Interviewer: How does a binder grip a surface where a few hydrophobic side chains lie among carboxylates that are costly to take out of water? That is the problem at this largely helical site on a bacterial arsenate reductase.

The target is: MILLHNPRCSKSRQALAILEERGCDFQTRLYLEEPLSKSELQEILGFLSMEPSELVRKGEQAYKDGNLKSSTEEEILDAMLIEPKLIERPILVVSGKAVVGRPPENVLELIS

The starting minibinder, of 78 residues, is: QSEALREFQALARRILAELRRRHPGARIRYVFSVRDGEARFIVALILPSGRSRVLILRQAVPSGEDTSFWFDDRARAQ

Modelled complex:
Amino acid sequence: MILLHNPRCSKSRQALAILEERGCDFQTRLYLEEPLSKSELQEILGFLSMEPSELVRKGEQAYKDGNLKSSTEEEILDAMLIEPKLIERPILVVSGKAVVGRPPENVLELIS
Amino acid sequence: QSEALREFQALARRILAELRRRHPGARIRYVFSVRDGEARFIVALILPSGRSRVLILRQAVPSGEDTSFWFDDRARAQ
């Protein structure tokens, strides 16, 4: 069980608190400090059943500057790998499943 | 390699040199790839403040085998 976590994000902190309150045994991945590999991100997208364009944070200046609205899925994937701030968070990954914690309570889907 | 690919690689190198010169404290990460007859240069400039910008450049090139090259200044610095 791994939580992809950004400590500066309130939704990410709330998801962390839910896991702690439930007594879950989990690891945190600070993905802004320790970036995901391409294979890791592709695997997570597969677990989410999402394309890169469905996971990318469209409100980021980097999304606008890169014109990612007009970019291919492969370009968006690569942009997320070189700039992890573009990745929507938090993400809980458990045994071949994943969920985006928005709202944070969505993490409960994988810990029942 | 094709003249178009060589010129695009040269452009990418010039952009990286200019970014390093203008932003000496910034982290630079990029990917340069060739896939399905297109070369791509995707670069992130990450300022010390944490603000970042992303640029994507593209160039049509003759078809060939897919390749990519990844670079991260943090990885280079150990």
């Amino acid at each position: 069980m791994i939580l992809l976590h950004n400590p500066r994000c309130s939704k990410s902190r709330q998801a962390l608190a839910i896991l702690e309150e439930r007594g879950c045994d989990f690891q945190t991945r600070l993905y802004l400090e320790e970036p995901l590999s391409k294979s890791e991100l592709q695997e997570i997208l597969g677990f989410l059943s999402m394309e890169p364009s469905e996971l990318v944070r469209k409100g980021e200046q980097a999304y606008k500057d890169g014109n990612l609205k007009s970019s291919t899925e492969e370009e968006i994937l690569d942009a997320m790998l070189i700039e992890p701030k573009l990745i929507e968070r938090p993400i809980l990954v458990v045994s071949g499943k994943a969920v985006v914690g928005r709202p944070p309570e969505n993490v409960l889907e994988l810990i029942s | 390699q094709s003249e178009a690919l060589r010129e695009f690689q040269a452009l990418a190198r010039r952009i990286l040199a200019e970014l390093r010169r203008r932003h000496p404290g910034a982290r630079i990460r990029y990917v340069f790839s060739v896939r399905d007859g297109e070369a791509r240069f995707i670069v992130a400039l990450i300022l010390p403040s944490g603000r970042s910008r992303v640029l994507i450049l593209r160039q049509a090139v003759p078809s060939g085998e897919d390749t990519s090259f990844w670079f991260d200044d943090r990885a280079r610095a150990q």

Designer: Every structure and binding outcome here is computed, not measured. The binder starts with its sheet against the site. Its Ile42, Ala44 and Trp70 gather around the target's Ile82, while its Arg35, Arg40, Arg53 and Arg58 form salt bridges among the target's Asp65, Glu74 and Glu75.

Interviewer: Does V31K with W70D leave binding intact?

Designer: No, predicted binding is severely impaired. The binder's Val31, on strand 1, rests against the target's Asp78, and Trp70, on strand 4, covers the target's Asp78, Leu81 and Ile82. The mutant has no reliable placement. Trading that nonpolar cover for charges is a plausible cause, though neither replacement can be blamed separately.

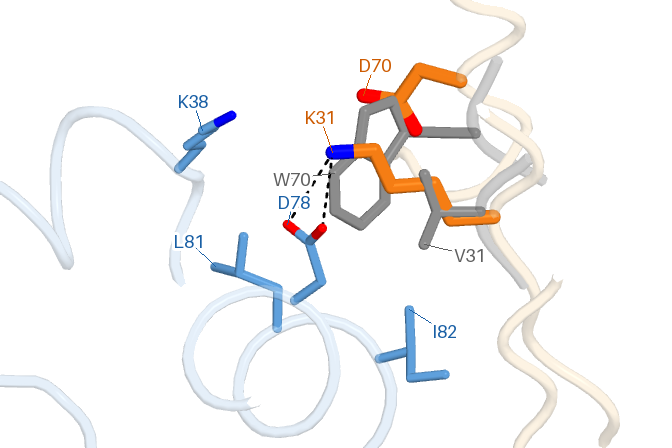
V31K and W70D with target Asp78, Leu81 and Ile82, showing old side chains in gray, new ones in orange and target residues in blue. Each close-up shows one of several predicted models, with close polar atoms joined by dashes; a bond that most other predictions lack is treated as absent in the text.

Interviewer: Is V54I with T67S beneficial, detrimental or neutral?

Designer: Beneficial in the prediction, making this mutant the current lead. On strand 3, Val54 touches the target's Ala62, Gly66 and Glu83. Ile54 keeps the first two and reaches Ile82 instead of Glu83, although a backbone hydrogen bond to Gly66 drops out. Binder position 67 makes no lasting contact either way. Extra hydrophobic reach may explain the gain, but the replacements are not separated.

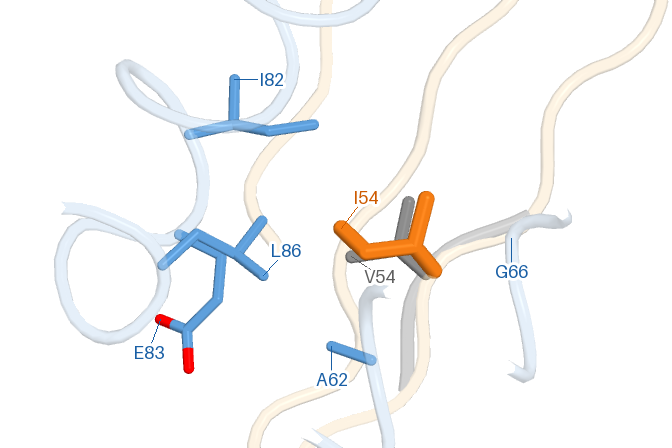
V54I with target Ala62, Gly66, Ile82 and Glu83.

Interviewer: Characterise the binding outcome of A44F with S52R.

Designer: Greatly impaired binding is predicted. In the current lead, Ala44 on strand 2 meets the target's Ile82, and Ser52 on strand 3 hydrogen-bonds to the target's Glu83. With both enlarged, no convincing complex emerges. Crowding seems likely, at either position or both.

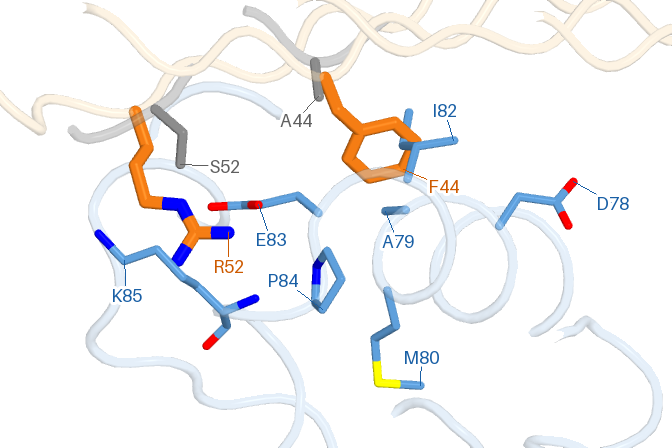
A44F and S52R laid onto the earlier design's pose, with target Ala79, Ile82 and Glu83.

Interviewer: Does E38D leave binding intact?

Designer: Yes, predicted binding is essentially untouched. The binder's Glu38, on strand 2, sits near a like charge, the target's Glu75. The shorter aspartate has no consistent contact but is still negative, which may be why little changes. The current lead keeps Glu38.

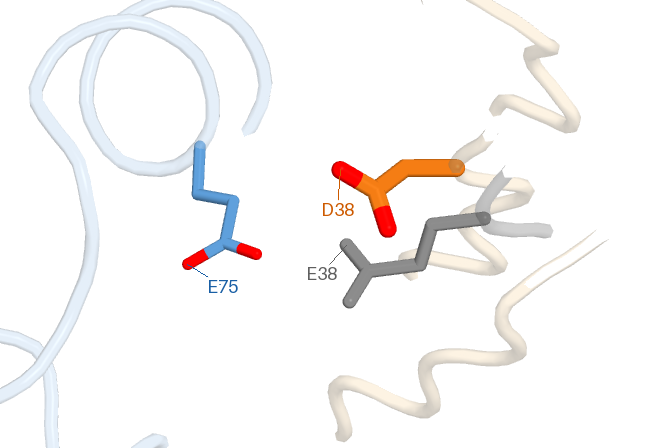
E38D with target Glu75.

Interviewer: Choose a label for G50W: beneficial, detrimental or neutral.

Designer: Detrimental, as modelled. Position 50, on strand 3, keeps its backbone hydrogen bond to the target's Lys85, and the indole adds no contact. Meanwhile, the binder's Ile54 shifts from the target's Ile82 to Ala79. Losing glycine's flexibility may alter how the strand sits.

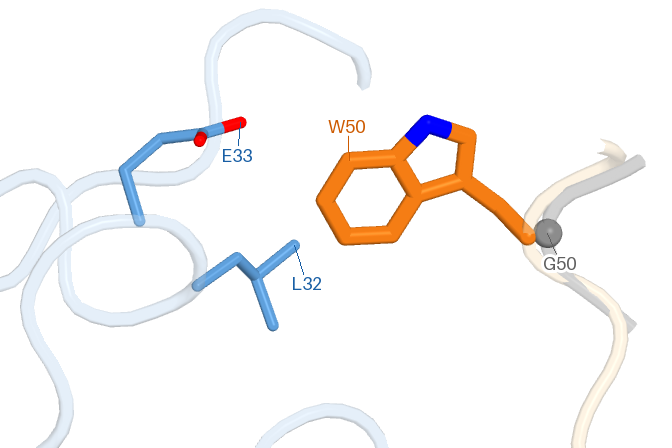
G50W with target Leu32 and Glu33.

Interviewer: What is the outcome of V31I with A44I?

Designer: Much poorer predicted binding. The binder's Val31 and Ala44 lie against the target's Asp78 and Ile82 respectively, and the mutant cannot be placed with confidence. Both replacements stay hydrophobic, so added bulk is the likelier problem, though their shares are unknown.

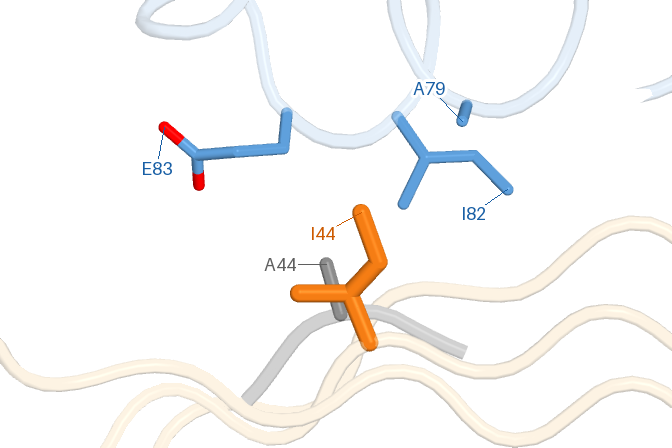
A44I with target Ala79, Ile82 and Glu83.

Interviewer: Does binding hold up with R29L?

Designer: No, it is predicted to fall sharply. Arg29, on the binder's first strand, leans on the target's Ile82 and hydrogen-bonds to its backbone. Leucine's side chain cannot donate that bond, and the mutant's position becomes uncertain. Hydrophobicity alone apparently cannot substitute for arginine's reach and polar tip.

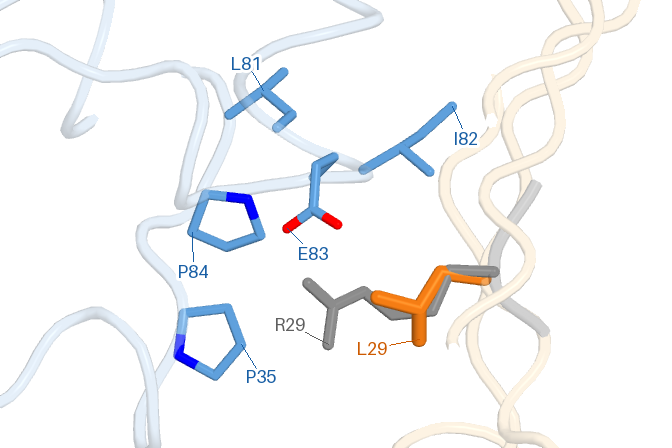
R29L with target Pro35, Leu81, Ile82 and Glu83.

Interviewer: Would you call I54R beneficial, detrimental or neutral?

Designer: Strongly detrimental, by prediction. The binder's Ile54 nestles among the target's Ala62, Gly66 and Ile82, whereas arginine yields no dependable arrangement. A spot that accepts valine and isoleucine probably cannot accommodate a long side chain whose charge needs water or a partner.

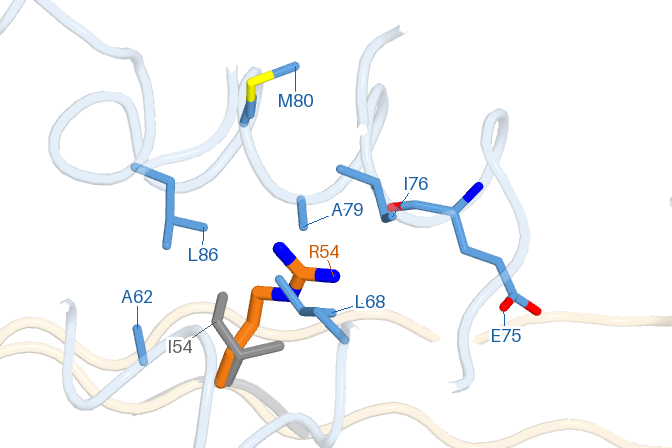
I54R laid onto the earlier design's pose, with target Ala62, Leu68, Ala79 and Leu86.

Interviewer: Characterise binding after S52M.

Designer: Heavily impaired, in the model. The binder's Ser52 sits against the target's Glu83 and hydrogen-bonds to it. Methionine is larger and lacks the hydroxyl, and no clear binding mode remains. Either difference could matter, and both also apply to the earlier arginine here.

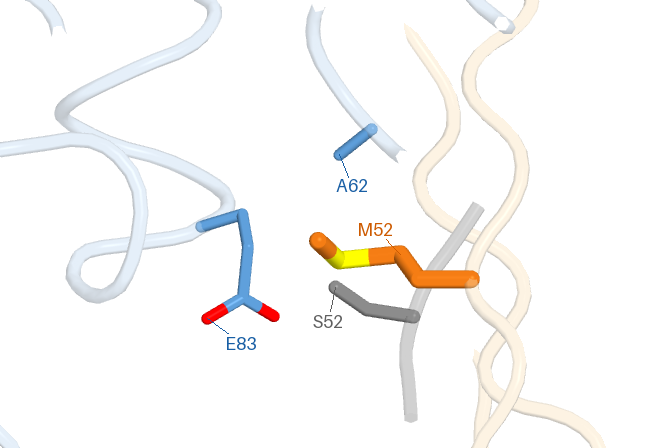
S52M with target Ala62 and Glu83.

Interviewer: Does A44L leave binding intact?

Designer: No, it badly impairs predicted binding. The binder's alanine methyl fits against the target's Ile82, but with leucine the complex is no longer well defined. This mutant isolates position 44 and suggests there is little room, consistent with the pairs that put phenylalanine or isoleucine there.

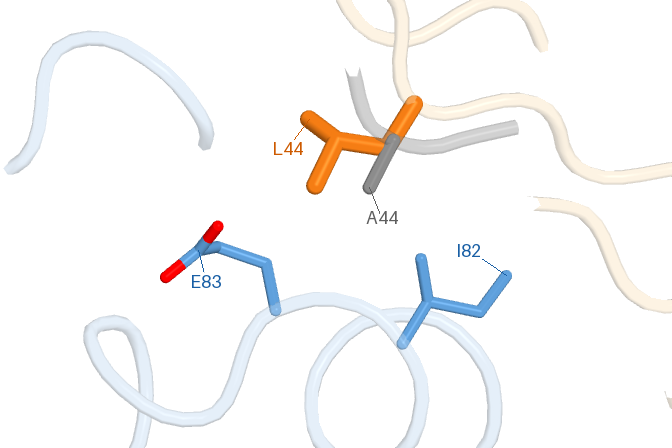
A44L with target Ile82 and Glu83.

Interviewer: Which label fits S49D: beneficial, detrimental or neutral?

Designer: Beneficial, as computed, so it joins V54I and T67S in the current lead. Position 49 lies in a binder loop, where neither serine nor aspartate holds a contact with the target. The contacts do not explain this gain.

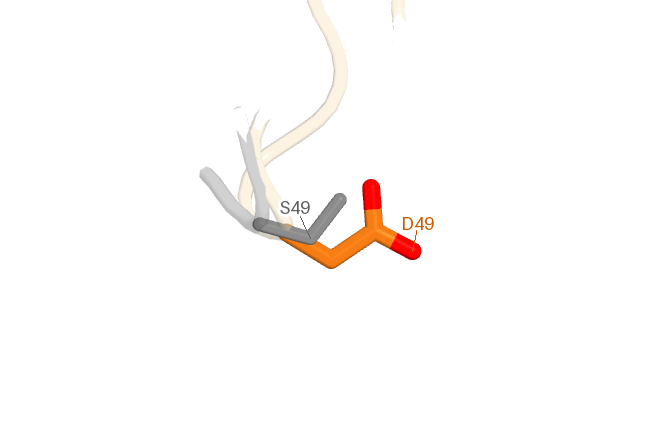
S49D, with no target residue close enough to be drawn.

Interviewer: How would you describe binding with Y30L and R35D?

Designer: Far weaker, the prediction says. Both sit on strand 1, where Tyr30 only grazes the target's Ile82 and Arg35 forms a salt bridge with the target's Glu74. The mutant finds no trustworthy fit. Aspartate could turn that attraction into repulsion, but losing the tyrosine may also matter.

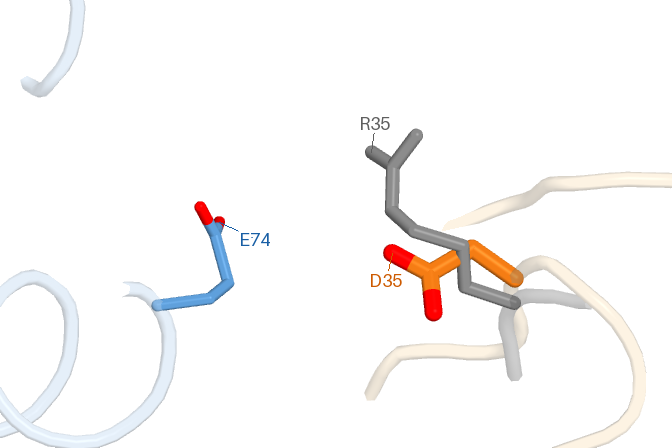
R35D with target Glu74.

Interviewer: Is binding preserved with I56H?

Designer: No, a large loss is predicted. Ile56, on the binder's third strand, lies against the target's Glu75, and histidine leaves the docking unresolved. Glutamate has a nonpolar stem beneath its charge, which may suit an aliphatic neighbour better than a polar ring.

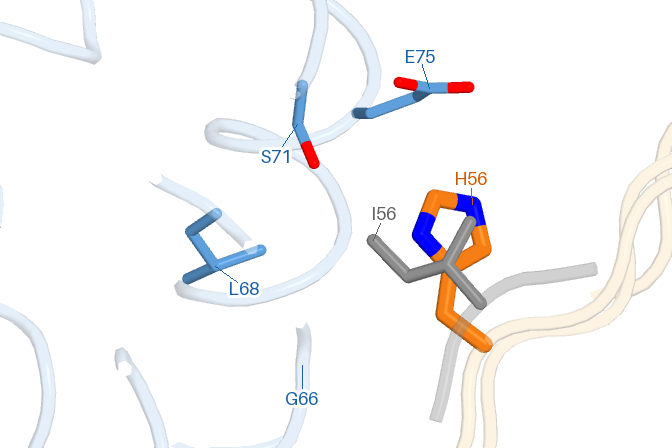
I56H with target Gly66, Leu68, Ser71 and Glu75.

Interviewer: Beneficial, detrimental or neutral for I42R with I56V?

Designer: Very detrimental to modelled binding. The binder's Ile42, on strand 2, spans the target's Glu75 and Ile82, and Ile56 also meets that glutamate. No credible complex results. Arginine might pair with the acid, but it would bring bulk and charge beside Ile82, while valine shortens the other contact. Either could contribute.

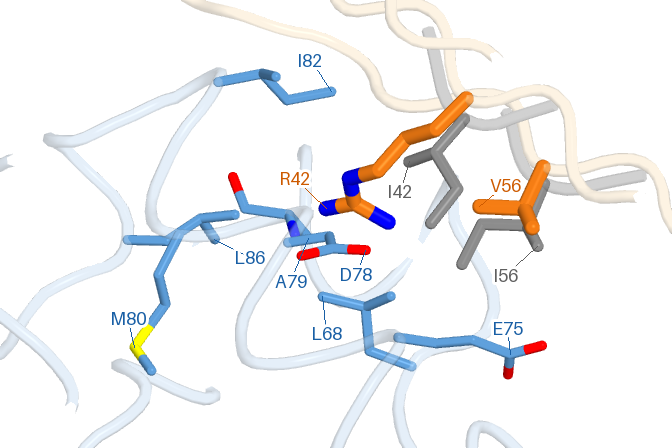
I42R and I56V laid onto the earlier design's pose, with target Glu75, Asp78, Ala79 and Ile82.

Interviewer: Characterise the outcome of E38I.

Designer: Improved predicted binding, and this mutant becomes the current lead. The binder's Ile38 makes no persistent contact, but the negative charge near the target's Glu75 is gone. Relief of repulsion would fit with aspartate making no real difference. The gain comes even though the binder's Arg40 loses its salt bridge to the target's Glu74, and its Arg53 stops packing against the target's Asp65.

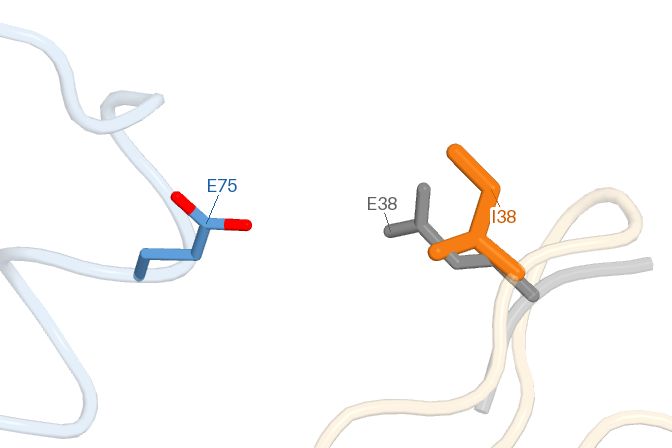
E38I with target Glu75.

Interviewer: Does G25R leave binding intact?

Designer: Yes, it is expected to stay about the same. Neither glycine nor arginine engages the target from this binder loop, so the added charge has no evident partner. The current lead keeps Gly25.

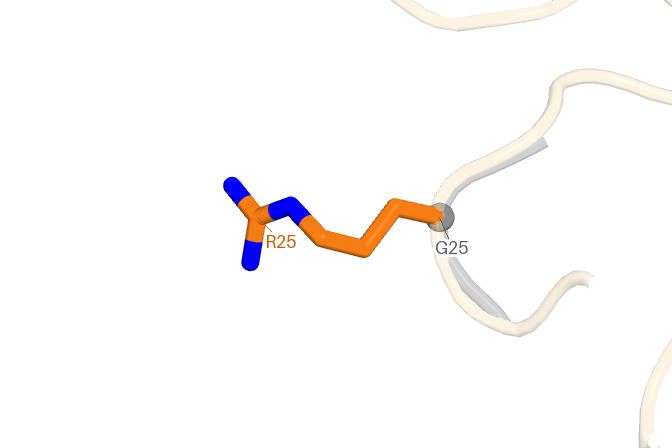
G25R, with no target residue near enough to be shown.

Interviewer: Choose one label for E3R: beneficial, detrimental or neutral.

Designer: Neutral, as predicted. Position 3, in the binder's first helix, has no stable contact before or after. Reversing a charge away from the interface appears to offer little, and the replacement is not kept.

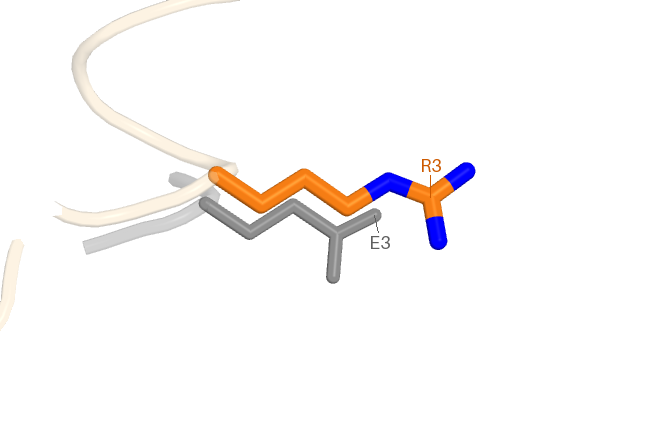
E3R, with no target residue within drawing range.

Interviewer: Which design is best overall?

Designer: The one carrying E38I, S49D, V54I and T67S. It is predicted to bind far better than the start, with a confidently modelled interface.

Its sequence is: QSEALREFQALARRILAELRRRHPGARIRYVFSVRDGIARFIVALILPDGRSRILILRQAVPSGEDSSFWFDDRARAQ

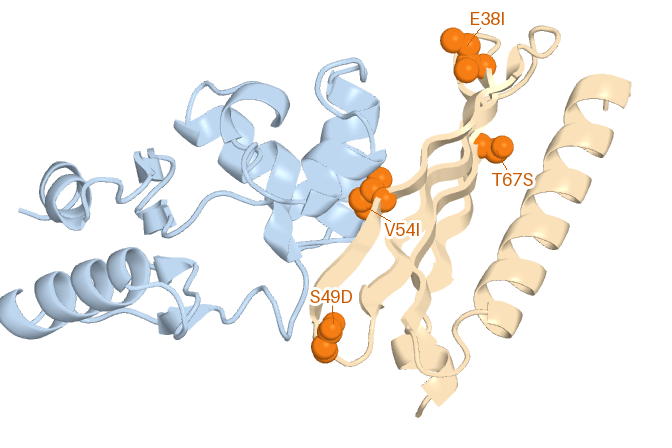
The whole final complex, with the target in pale blue, the binder in pale orange and side chains that differ from the start as orange spheres.

Interviewer: What does this target want from a binder?

Designer: The predictions favor a closely fitted hydrophobic centre around the target's Ile82, supplied by the binder's Ile42, Ala44, Ile54 and Trp70, with Val31 alongside on the target's Asp78. That means a small residue at 44 and branched aliphatic ones at 54 and 56, although Ile56 shows no steady contact in the final model. The preferences at 31, 42 and 70 are less certain, since those positions change only in pairs.

Around that centre, they favor hydrogen bonds from the binder's Arg29 to the backbone of the target's Ile82, and from its small Ser52 to the target's Glu83. The binder's backbone contributes too: Gly50 bonds to the target's Lys85, and position 54's bond to the target's Gly66 is present again in the final complex. Binder arginines at 29, 35, 40, 53 and 58 pair with the surrounding acids.

They disfavor bulk at binder positions 44, 50 and 52, charged or polar groups in the hydrophobic centre, and an acid at 38 near the target's Glu75. Positive charge appears useful where it meets a particular carboxylate, and brings no predicted gain at the remote positions tried.